User: The target is a CopG family ribbon-helix-helix protein from a Chloroflexota bacterium: MHGVQETAMSKRKVSIGIGDVALRRLDELGRESGESRSAAAARLVEEGLRMARHPGIVFRDGATGRRPALADGPQVWVLAEIFREMPLDNTEAIERAADYTAALMELTREQLSEAINYYLDYRDEIDEWIRRNDEAAEQAYAEWVRKQELARA

The starting binder is a nanobody: EVQLVESGGGVVQPGRSLRLSCAASGFTFSRFWMHWVRQAPGKGLEWIGNIGKTGSTFYNPSLKSLVTISRDDSTNTLYLQMNSLRAEDTAIYYCARTLFIFIDGEFYFFDDSWGKGTLVTVSS

Co-folded model of the target and the binder:
Amino acid sequence: MHGVQETAMSKRKVSIGIGDVALRRLDELGRESGESRSAAAARLVEEGLRMARHPGIVFRDGATGRRPALADGPQVWVLAEIFREMPLDNTEAIERAADYTAALMELTREQLSEAINYYLDYRDEIDEWIRRNDEAAEQAYAEWVRKQELARA
Amino acid sequence: EVQLVESGGGVVQPGRSLRLSCAASGFTFSRFWMHWVRQAPGKGLEWIGNIGKTGSTFYNPSLKSLVTISRDDSTNTLYLQMNSLRAEDTAIYYCARTLFIFIDGEFYFFDDSWGKGTLVTVSS
């Protein structure tokens, strides 16, 4: 198993030289995110390598955390959730699922393909995000509805 | 191919009850939120309510006391129970499949497949 984060049950330590300006910027970023220097550096290396392989993908901070997204579109997991719930048992079905997802989200097929290619490289990670989000989302919606009903009373 | 087929419509007298069904096929029914909507003659679509993956139900406040939505995942069937029917409940009733996505504190519903509807006429 040779994935990036899904296979990393262990970490390796390495030593690298970083210029003074970059090091200060790394420390500033870590303070803003609440990460140690080591954690921030590891995250930036991982994200940078992923973006190099997937040039249409960026990482953005959001209310539920920092997640991969199309540079000019939605977060990858949103597109993956729509796509993976459709029939995918042959090439024609996969093409229909892609066309449907792109049309629904007002994306070009090229944009959707960037997101799906990323999803396929990090499927376990993204499926876990979707699962956790589904568990939280129904409860959050029920709480919001309850608050709206109380406000009307 | 996703298919949603409503049934149970017809002519009913005011004050009576009616149960509509929506048979689903071509997708994993238990993984989707489902909606009931209706359209009265000459009017726009009116949402009746929705039901989540775990069976939680949420209703249009103006209809809450008159309707009950349920689902049976073992038979891929969605239900709408309507009580104390009035002439203004005359409409075509549709079921819809939707994706519910919660991201960055916002709720999104994407209704992507609809049935052809079943007509309910409430008249004496």
């Amino acid at each position: 198993m040779h994935g990036v984060q899904e296979t990393a049950m262990s970490k390796r330590k390495v030593s690298i030289g970083i210029g003074d300006v970059a090091l200060r910027r790394l420390d500033e970023l870590g303070r803003e995110s609440g990460e140690s220097r080591s954690a921030a550096a590891a995250r930036l290396v991982e994200e940078g390598l992923r973006m190099a392989r997937h040039p249409g993908i960026v990482f953005r901070d959001g209310a539920t955390g920092r997640r991969p997204a199309l540079a000019d579109g939605p977060q990858v997991w949103v597109l993956a959730e729509i796509f993976r719930e459709m029939p995918l048992d042959n090439t024609e079905a996969i093409e229909r699922a892609a066309d449907y997802t792109a049309a629904l989200m007002e994306l070009t097929r090229e944009q959707l393909s960037e997101a799906i290619n990323y999803y396929l490289d990090y499927r376990d990670e993204i499926d876990e995000w979707i699962r956790r989000n589904d568990e939280a989302a129904e409860q959050a919606y029920a709480e919001w509805v309850r608050k709206q009903e109380l406000a009307r009373a | 191919e996703v298919q949603l087929v409503e049934s149970g419509g017809g002519v009913v007298q005011p004050g009576r009850s009616l149960r509509l069904s929506c048979a689903a096929s071509g997708f994993t029914f238990s993984r989707f939120w489902m909606h009931w909507v209706r359209q009265a003659p000459g009017k726009g679509l009116e949402w009746i309510g929705n039901i989540g993956k775990t069976g939680s139900t949420f209703y249009n406040p103006s209809l809450k006391s008159l309707v009950t939505i349920s689902r049976d995942d073992s038979t891929n069937t969605l239900y709408l129970q309507m009580n104390s029917l009035r002439a203004e409940d005359t409409a075509i009733y549709y079921c819809a499949r939707t994706l519910f996505i919660f991201i960055d504190g916002e709720f999104y519903f994407f209704d992507d497949s609809w049935g052809k509807g079943t007509l309910v006429t409430v008249s004496s």

Where do they meet?

Advisor: The site is mostly helical. The binder's CDR3 covers a hydrophobic patch at target Trp77, Val78 and Ile82 and reaches the loop around target Ala63. All three CDRs meet the helical stretch bearing target Glu138 and Tyr141. Numbering runs sequentially along each chain, with no antibody scheme. Every structure and binding effect described here is computed, not measured.

User: What does Phe58Tyr do in the binder's CDR2?

Advisor: Predicted affinity hardly changes. Phe58 rests against target Tyr141, Ala142 and Val145. The tyrosine variant has no reliable pose, so the role of its added hydroxyl is unclear. The starting sequence remains the working design.

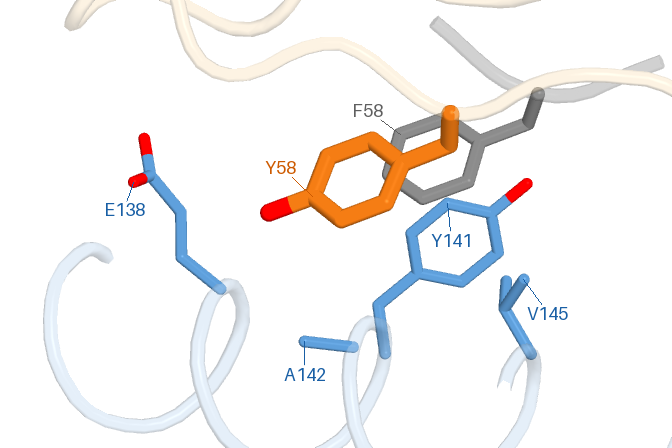
Phe58Tyr near target Tyr141, Ala142 and Val145, with the old side chain gray, the new one orange and target residues blue. Dashes in these pictures mark polar contacts in a single prediction; the discussion ignores those that don't recur across predictions.

User: And Phe58Met?

Advisor: This design ranks lower. Its pose is uncertain, but a flexible methionine may cover target Tyr141, Ala142 and Val145 less well than a flat ring does.

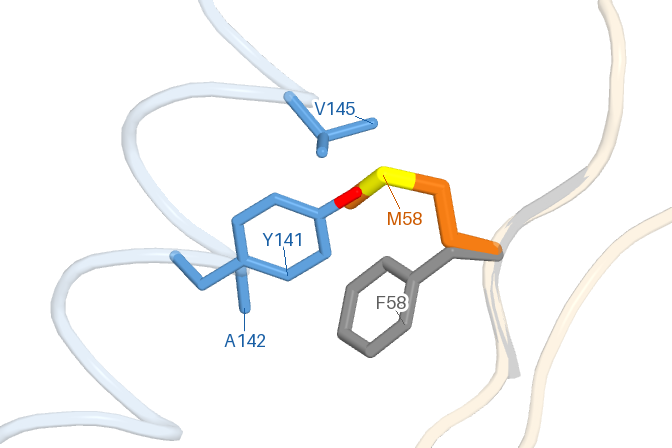
Phe58Met laid onto the earlier design's pose, beside target Tyr141, Ala142 and Val145.

User: What about Ile101His in CDR3?

Advisor: It is predicted to destabilize the complex. Ile101 lies against target Trp77 and Val78. Histidine cannot be placed with confidence, though its polar ring plausibly suits that greasy patch poorly.

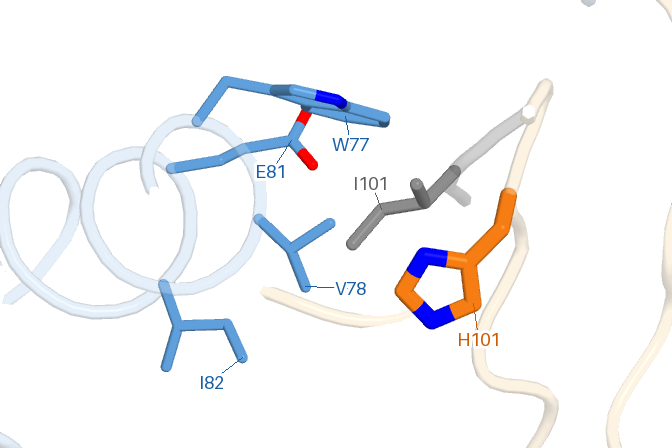
Ile101His with target Trp77, Val78, Glu81 and Ile82.

User: How does Phe58Ile fare?

Advisor: The modelled interaction gets weaker, and no dependable pose emerges. Together with the methionine result, this suggests that hydrophobicity alone cannot replace the ring against target Tyr141, Ala142 and Val145.

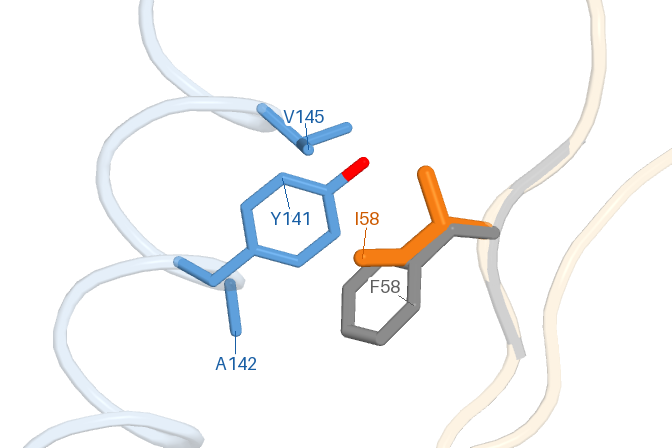
Phe58Ile superimposed on the earlier design's pose, with target Tyr141, Ala142 and Val145.

User: What happens with Asn50Asp in CDR2?

Advisor: The design ranks about level, so Asn50 stays. That residue only grazes target Tyr141, which may be why a charge matters little, although the variant's geometry is unresolved.

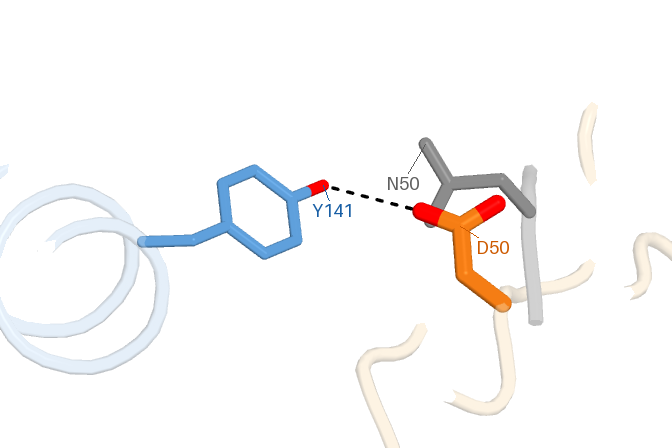
Asn50Asp beside target Tyr141.

User: And Phe107Tyr in CDR3?

Advisor: Predicted affinity falls. Phe107 nestles against target Ala140, Tyr141 and Trp144. A hydroxyl could be costly to bury there, but there is no trustworthy pose to confirm it.

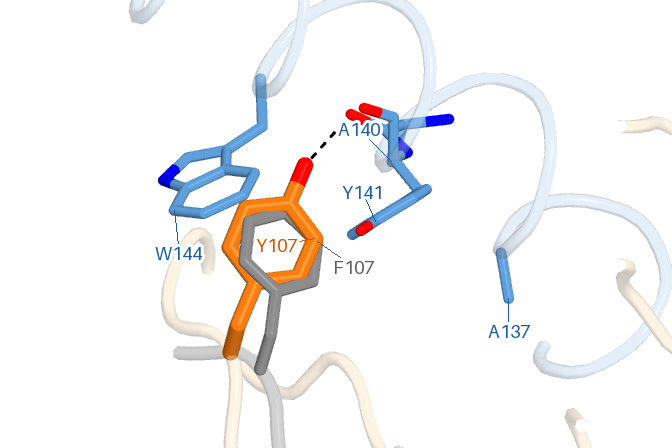
Phe107Tyr among target Ala137, Ala140, Tyr141 and Trp144.

User: What does Asp112Tyr do in the same loop?

Advisor: The modelled interaction is about as strong as before, and the mutation is not kept. Asp112 hydrogen-bonds to target Tyr100, whereas the tyrosine finds no lasting contact. Binder Asp111 takes up a hydrogen bond to that same residue, perhaps compensating.

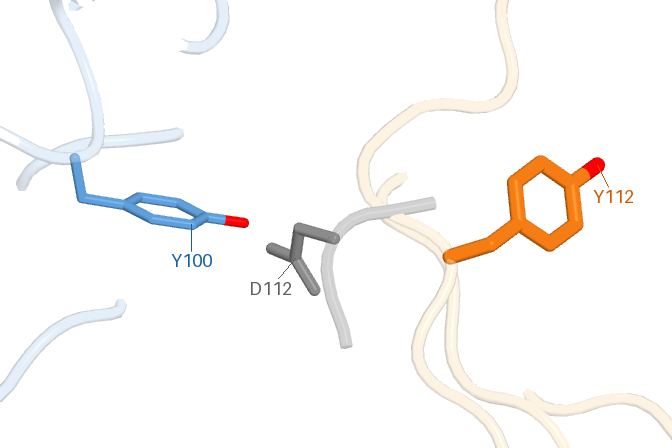
Asp112Tyr near target Tyr100.

User: How about Thr54Arg in CDR2?

Advisor: It is predicted to stabilize the complex, and this becomes the working design. Thr54 touches and hydrogen-bonds to target Glu138. Arg54 still touches it, bonds to it through the backbone and also reaches target Glu135. A long, positive side chain plausibly suits this acidic stretch.

Elsewhere, binder Lys53 gains a salt bridge to target Glu85, and binder Asp104 trades its contact with target Gly62 and its hydrogen bond to Ala63 for a bond to Gln75.

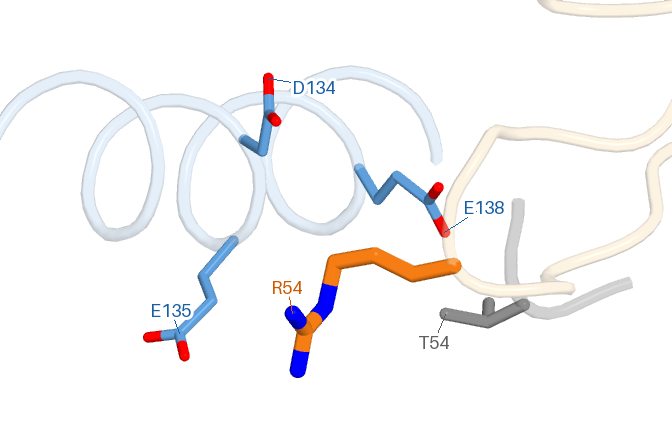
Thr54Arg facing target Asp134, Glu135 and Glu138.

User: With Arg54 in place, what does Phe58Tyr do?

Advisor: Predicted affinity now falls sharply. Phe58 still sits on target Tyr141, Ala142 and Val145, and the variant lacks a reliable pose, so contacts do not explain the drop. A mutation that is neutral in one background can be costly in another.

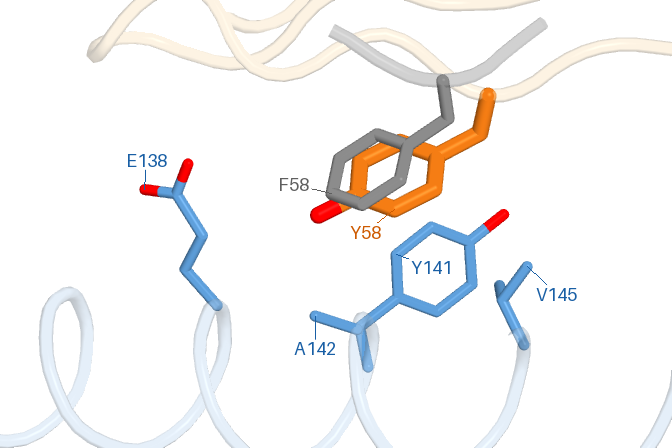
Phe58Tyr with target Glu138, Tyr141, Ala142 and Val145.

User: What about Ile101Met?

Advisor: This design is predicted to bind more tightly, and Met101 joins Arg54 in the working design. Ile101 by now touches target Trp77, Val78 and Ile82. Methionine keeps those contacts and adds target Glu81. Its longer, flexible chain may follow the surface better while staying nonpolar, unlike histidine. The gain comes despite losses elsewhere, including the salt bridge from binder Lys53 to target Glu85.

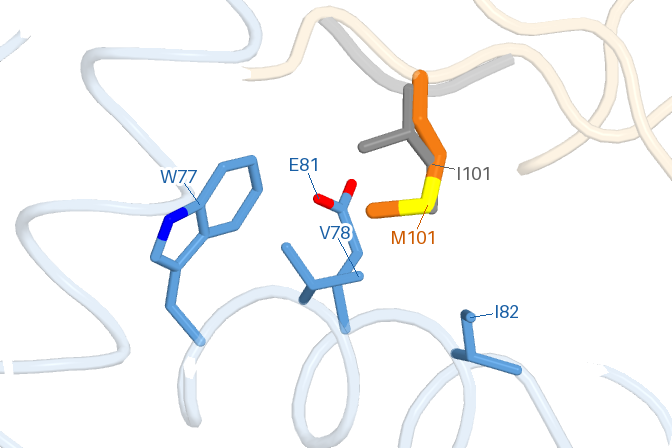
Ile101Met against target Trp77, Val78, Glu81 and Ile82.

User: And Leu99Ile, nearby in CDR3?

Advisor: The ranking barely moves, so Leu99 stays. Both isomers touch target Ile82, and isoleucine also meets target Tyr100. Other contacts come and go, with binder Lys53 losing its salt bridge to target Glu81, so the changes may cancel.

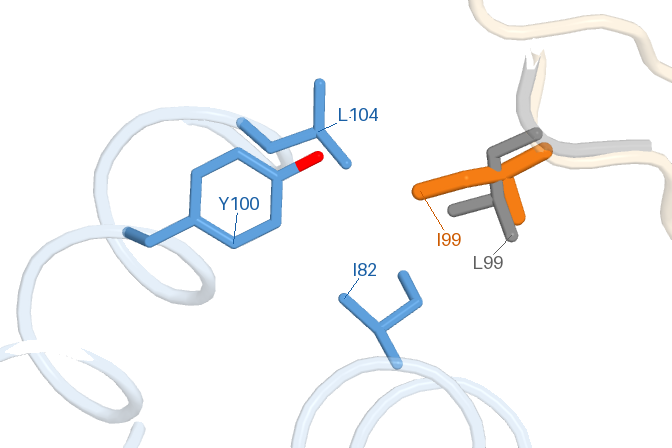
Leu99Ile near target Ile82, Tyr100 and Leu104.

User: How does Ile103Met fare?

Advisor: The modelled interaction gets much weaker. Either side chain at this CDR3 position contacts target Trp77 and Val78. However, neighbouring binder Asp104 loses hydrogen bonds to target Thr64 and Gln75 while gaining one to the Ala63 backbone. Branched isoleucine may brace this part of the loop in a way methionine cannot.

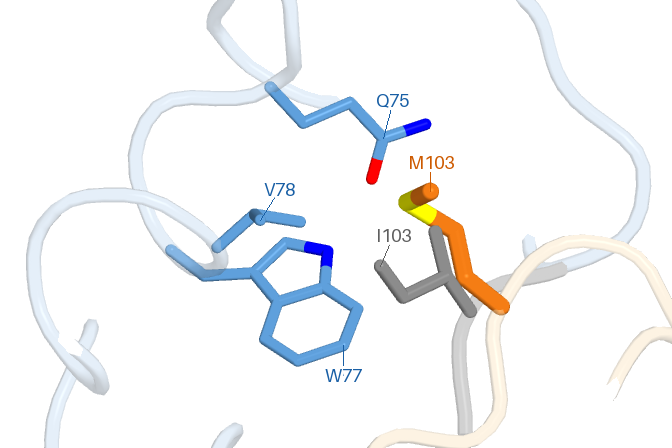
Ile103Met beside target Gln75, Trp77 and Val78.

User: What does Ser56Lys do in CDR2?

Advisor: Predicted affinity holds steady, and Ser56 is retained. Serine's hydrogen bond to target Glu138 gives way to simple packing by lysine, while binder Arg54 swaps its backbone bond to that glutamate for a salt bridge. More positive charge here seems to add little.

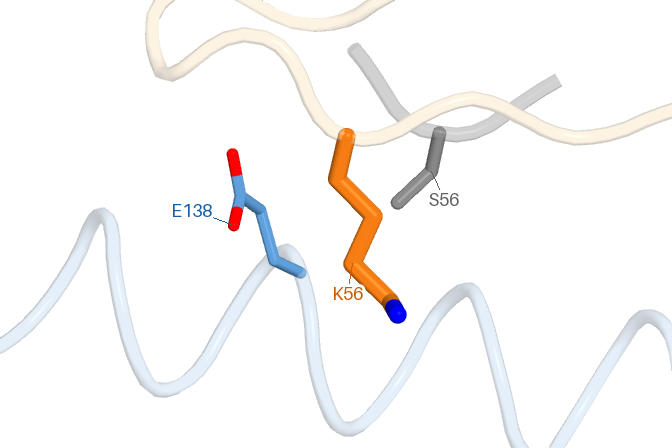
Ser56Lys next to target Glu138.

User: And Gly52Pro in that loop?

Advisor: The design ranks lower. Gly52 only brushes target Glu138, and proline makes no persistent contact. Binder Trp33, Lys53 and Arg54 lose packing against target Glu138, Asp134 and Glu135, respectively, suggesting that the rigid proline displaces its neighbours.

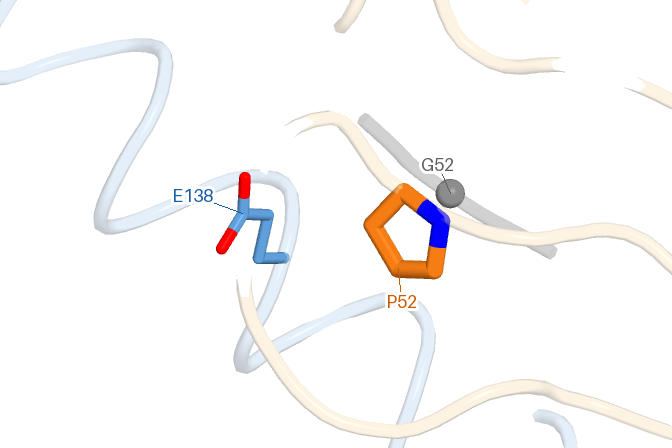
Gly52Pro near target Glu138.

User: What happens with Phe102Leu in CDR3?

Advisor: Predicted affinity rises, and Leu102 enters the working design. Leucine keeps the backbone hydrogen bond to target Asn133 and the contact with Ala137, but no longer reaches Ala140. Binder Asp104 regains its bond to the target Ala63 backbone, and binder Asp112 replaces Asp111 against target Tyr100. The local contacts alone do not explain the gain, though a smaller side chain may let the loop settle better.

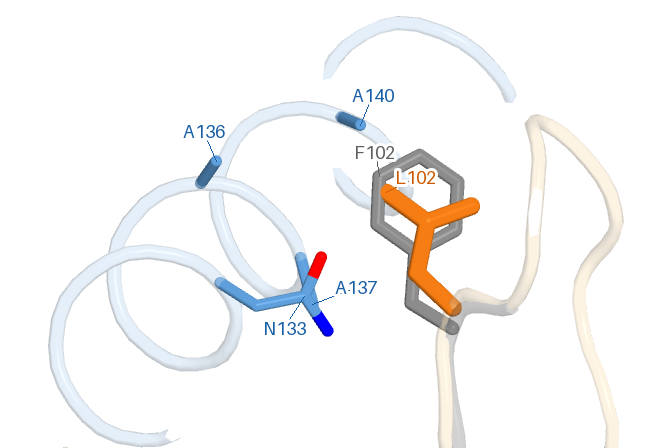
Phe102Leu with target Asn133, Ala136, Ala137 and Ala140.

User: What does Leu99Ile do in this background?

Advisor: This time the design is predicted to bind more weakly. Isoleucine keeps the contact with target Ile82 but does not pick up Tyr100 as it did earlier. That might account for the difference, though the contacts give no clear reason for it to trail leucine.

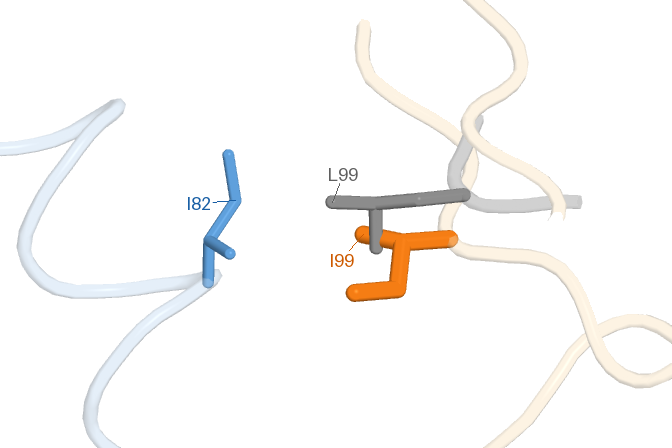
Leu99Ile beside target Ile82.

User: How about Trp33Ser in CDR1?

Advisor: It is predicted to destabilize the complex severely. Trp33 spans target Glu138 and Tyr141, while serine holds on to neither. Binder Arg54 and Ser56 also lose their backbone hydrogen bonds to target Glu138, although Arg54 gains a salt bridge there. The large indole probably both fills space and supports CDR2.

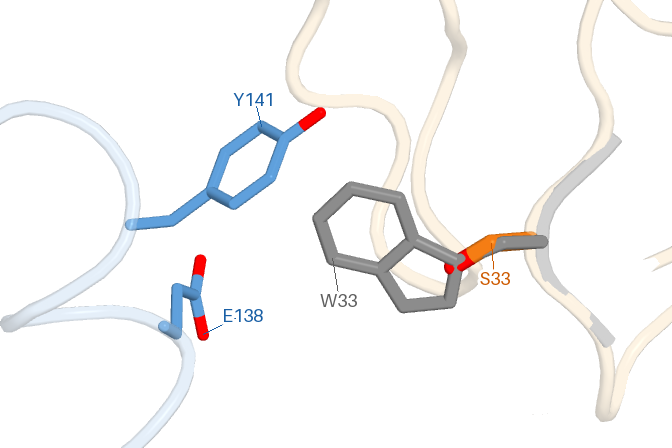
Trp33Ser facing target Glu138 and Tyr141.

User: And Phe100Trp in CDR3?

Advisor: Predicted affinity is essentially unchanged, so Phe100 stays. Both rings lie against target Ala137 and Tyr141. Binder Thr28 gains hydrogen bonds to target Glu85, but binder Arg31 and Lys64 lose their salt bridges to target Glu85 and Glu149, possibly an even trade.

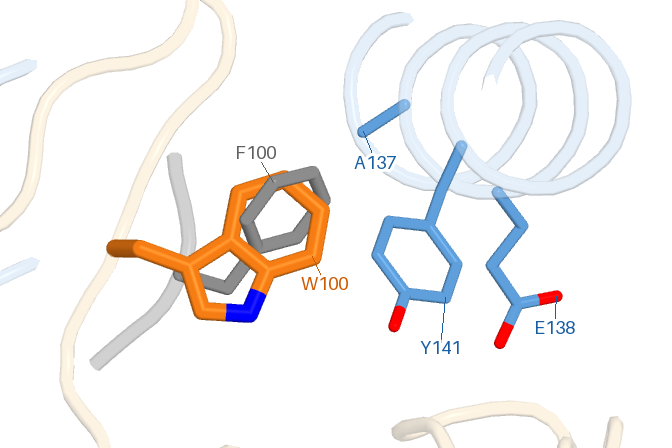
Phe100Trp near target Ala137, Glu138 and Tyr141.

User: Which design ranks highest overall?

Advisor: Thr54Arg/Ile101Met/Phe102Leu ranks highest, far above the start, with a predicted interface of moderate confidence. Its sequence is: EVQLVESGGGVVQPGRSLRLSCAASGFTFSRFWMHWVRQAPGKGLEWIGNIGKRGSTFYNPSLKSLVTISRDDSTNTLYLQMNSLRAEDTAIYYCARTLFMLIDGEFYFFDDSWGKGTLVTVSS

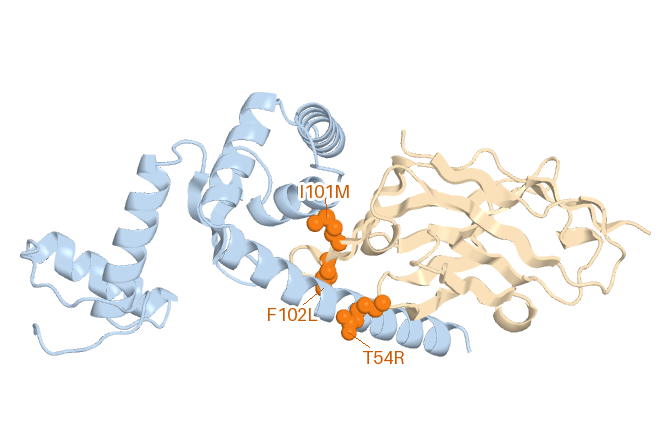
The whole final complex, with the target pale blue, the binder pale orange and the Thr54Arg/Ile101Met/Phe102Leu side chains as orange spheres.

User: What does this target want from a binder?

Advisor: The predictions favor aromatic cover around target Tyr141, supplied by binder Trp33, Phe58, Phe100, Phe107 and Phe109, with the smaller leucine at binder position 102. Over target Trp77, Val78 and Ile82, they favor nonpolar binder side chains of particular shapes: leucine at 99, methionine at 101 and isoleucine at 103.

Around these patches, the target's acidic residues pair with basic or hydrogen-bonding partners. Binder Arg54 and Ser56 meet target Glu138, binder Lys53 bridges to target Glu81 and Asp134, and binder Arg31 to target Glu85. Binder Asp104 bonds to the target's loop residues Ala63, Thor64 and Gln75.

In the binder, the predictions disfavor shrinking Trp33 to serine, removing the ring at 58, and placing histidine at 101, methionine at 103 or proline at 52. They also disfavor tyrosine at 107, and at 58 once Arg54 is present.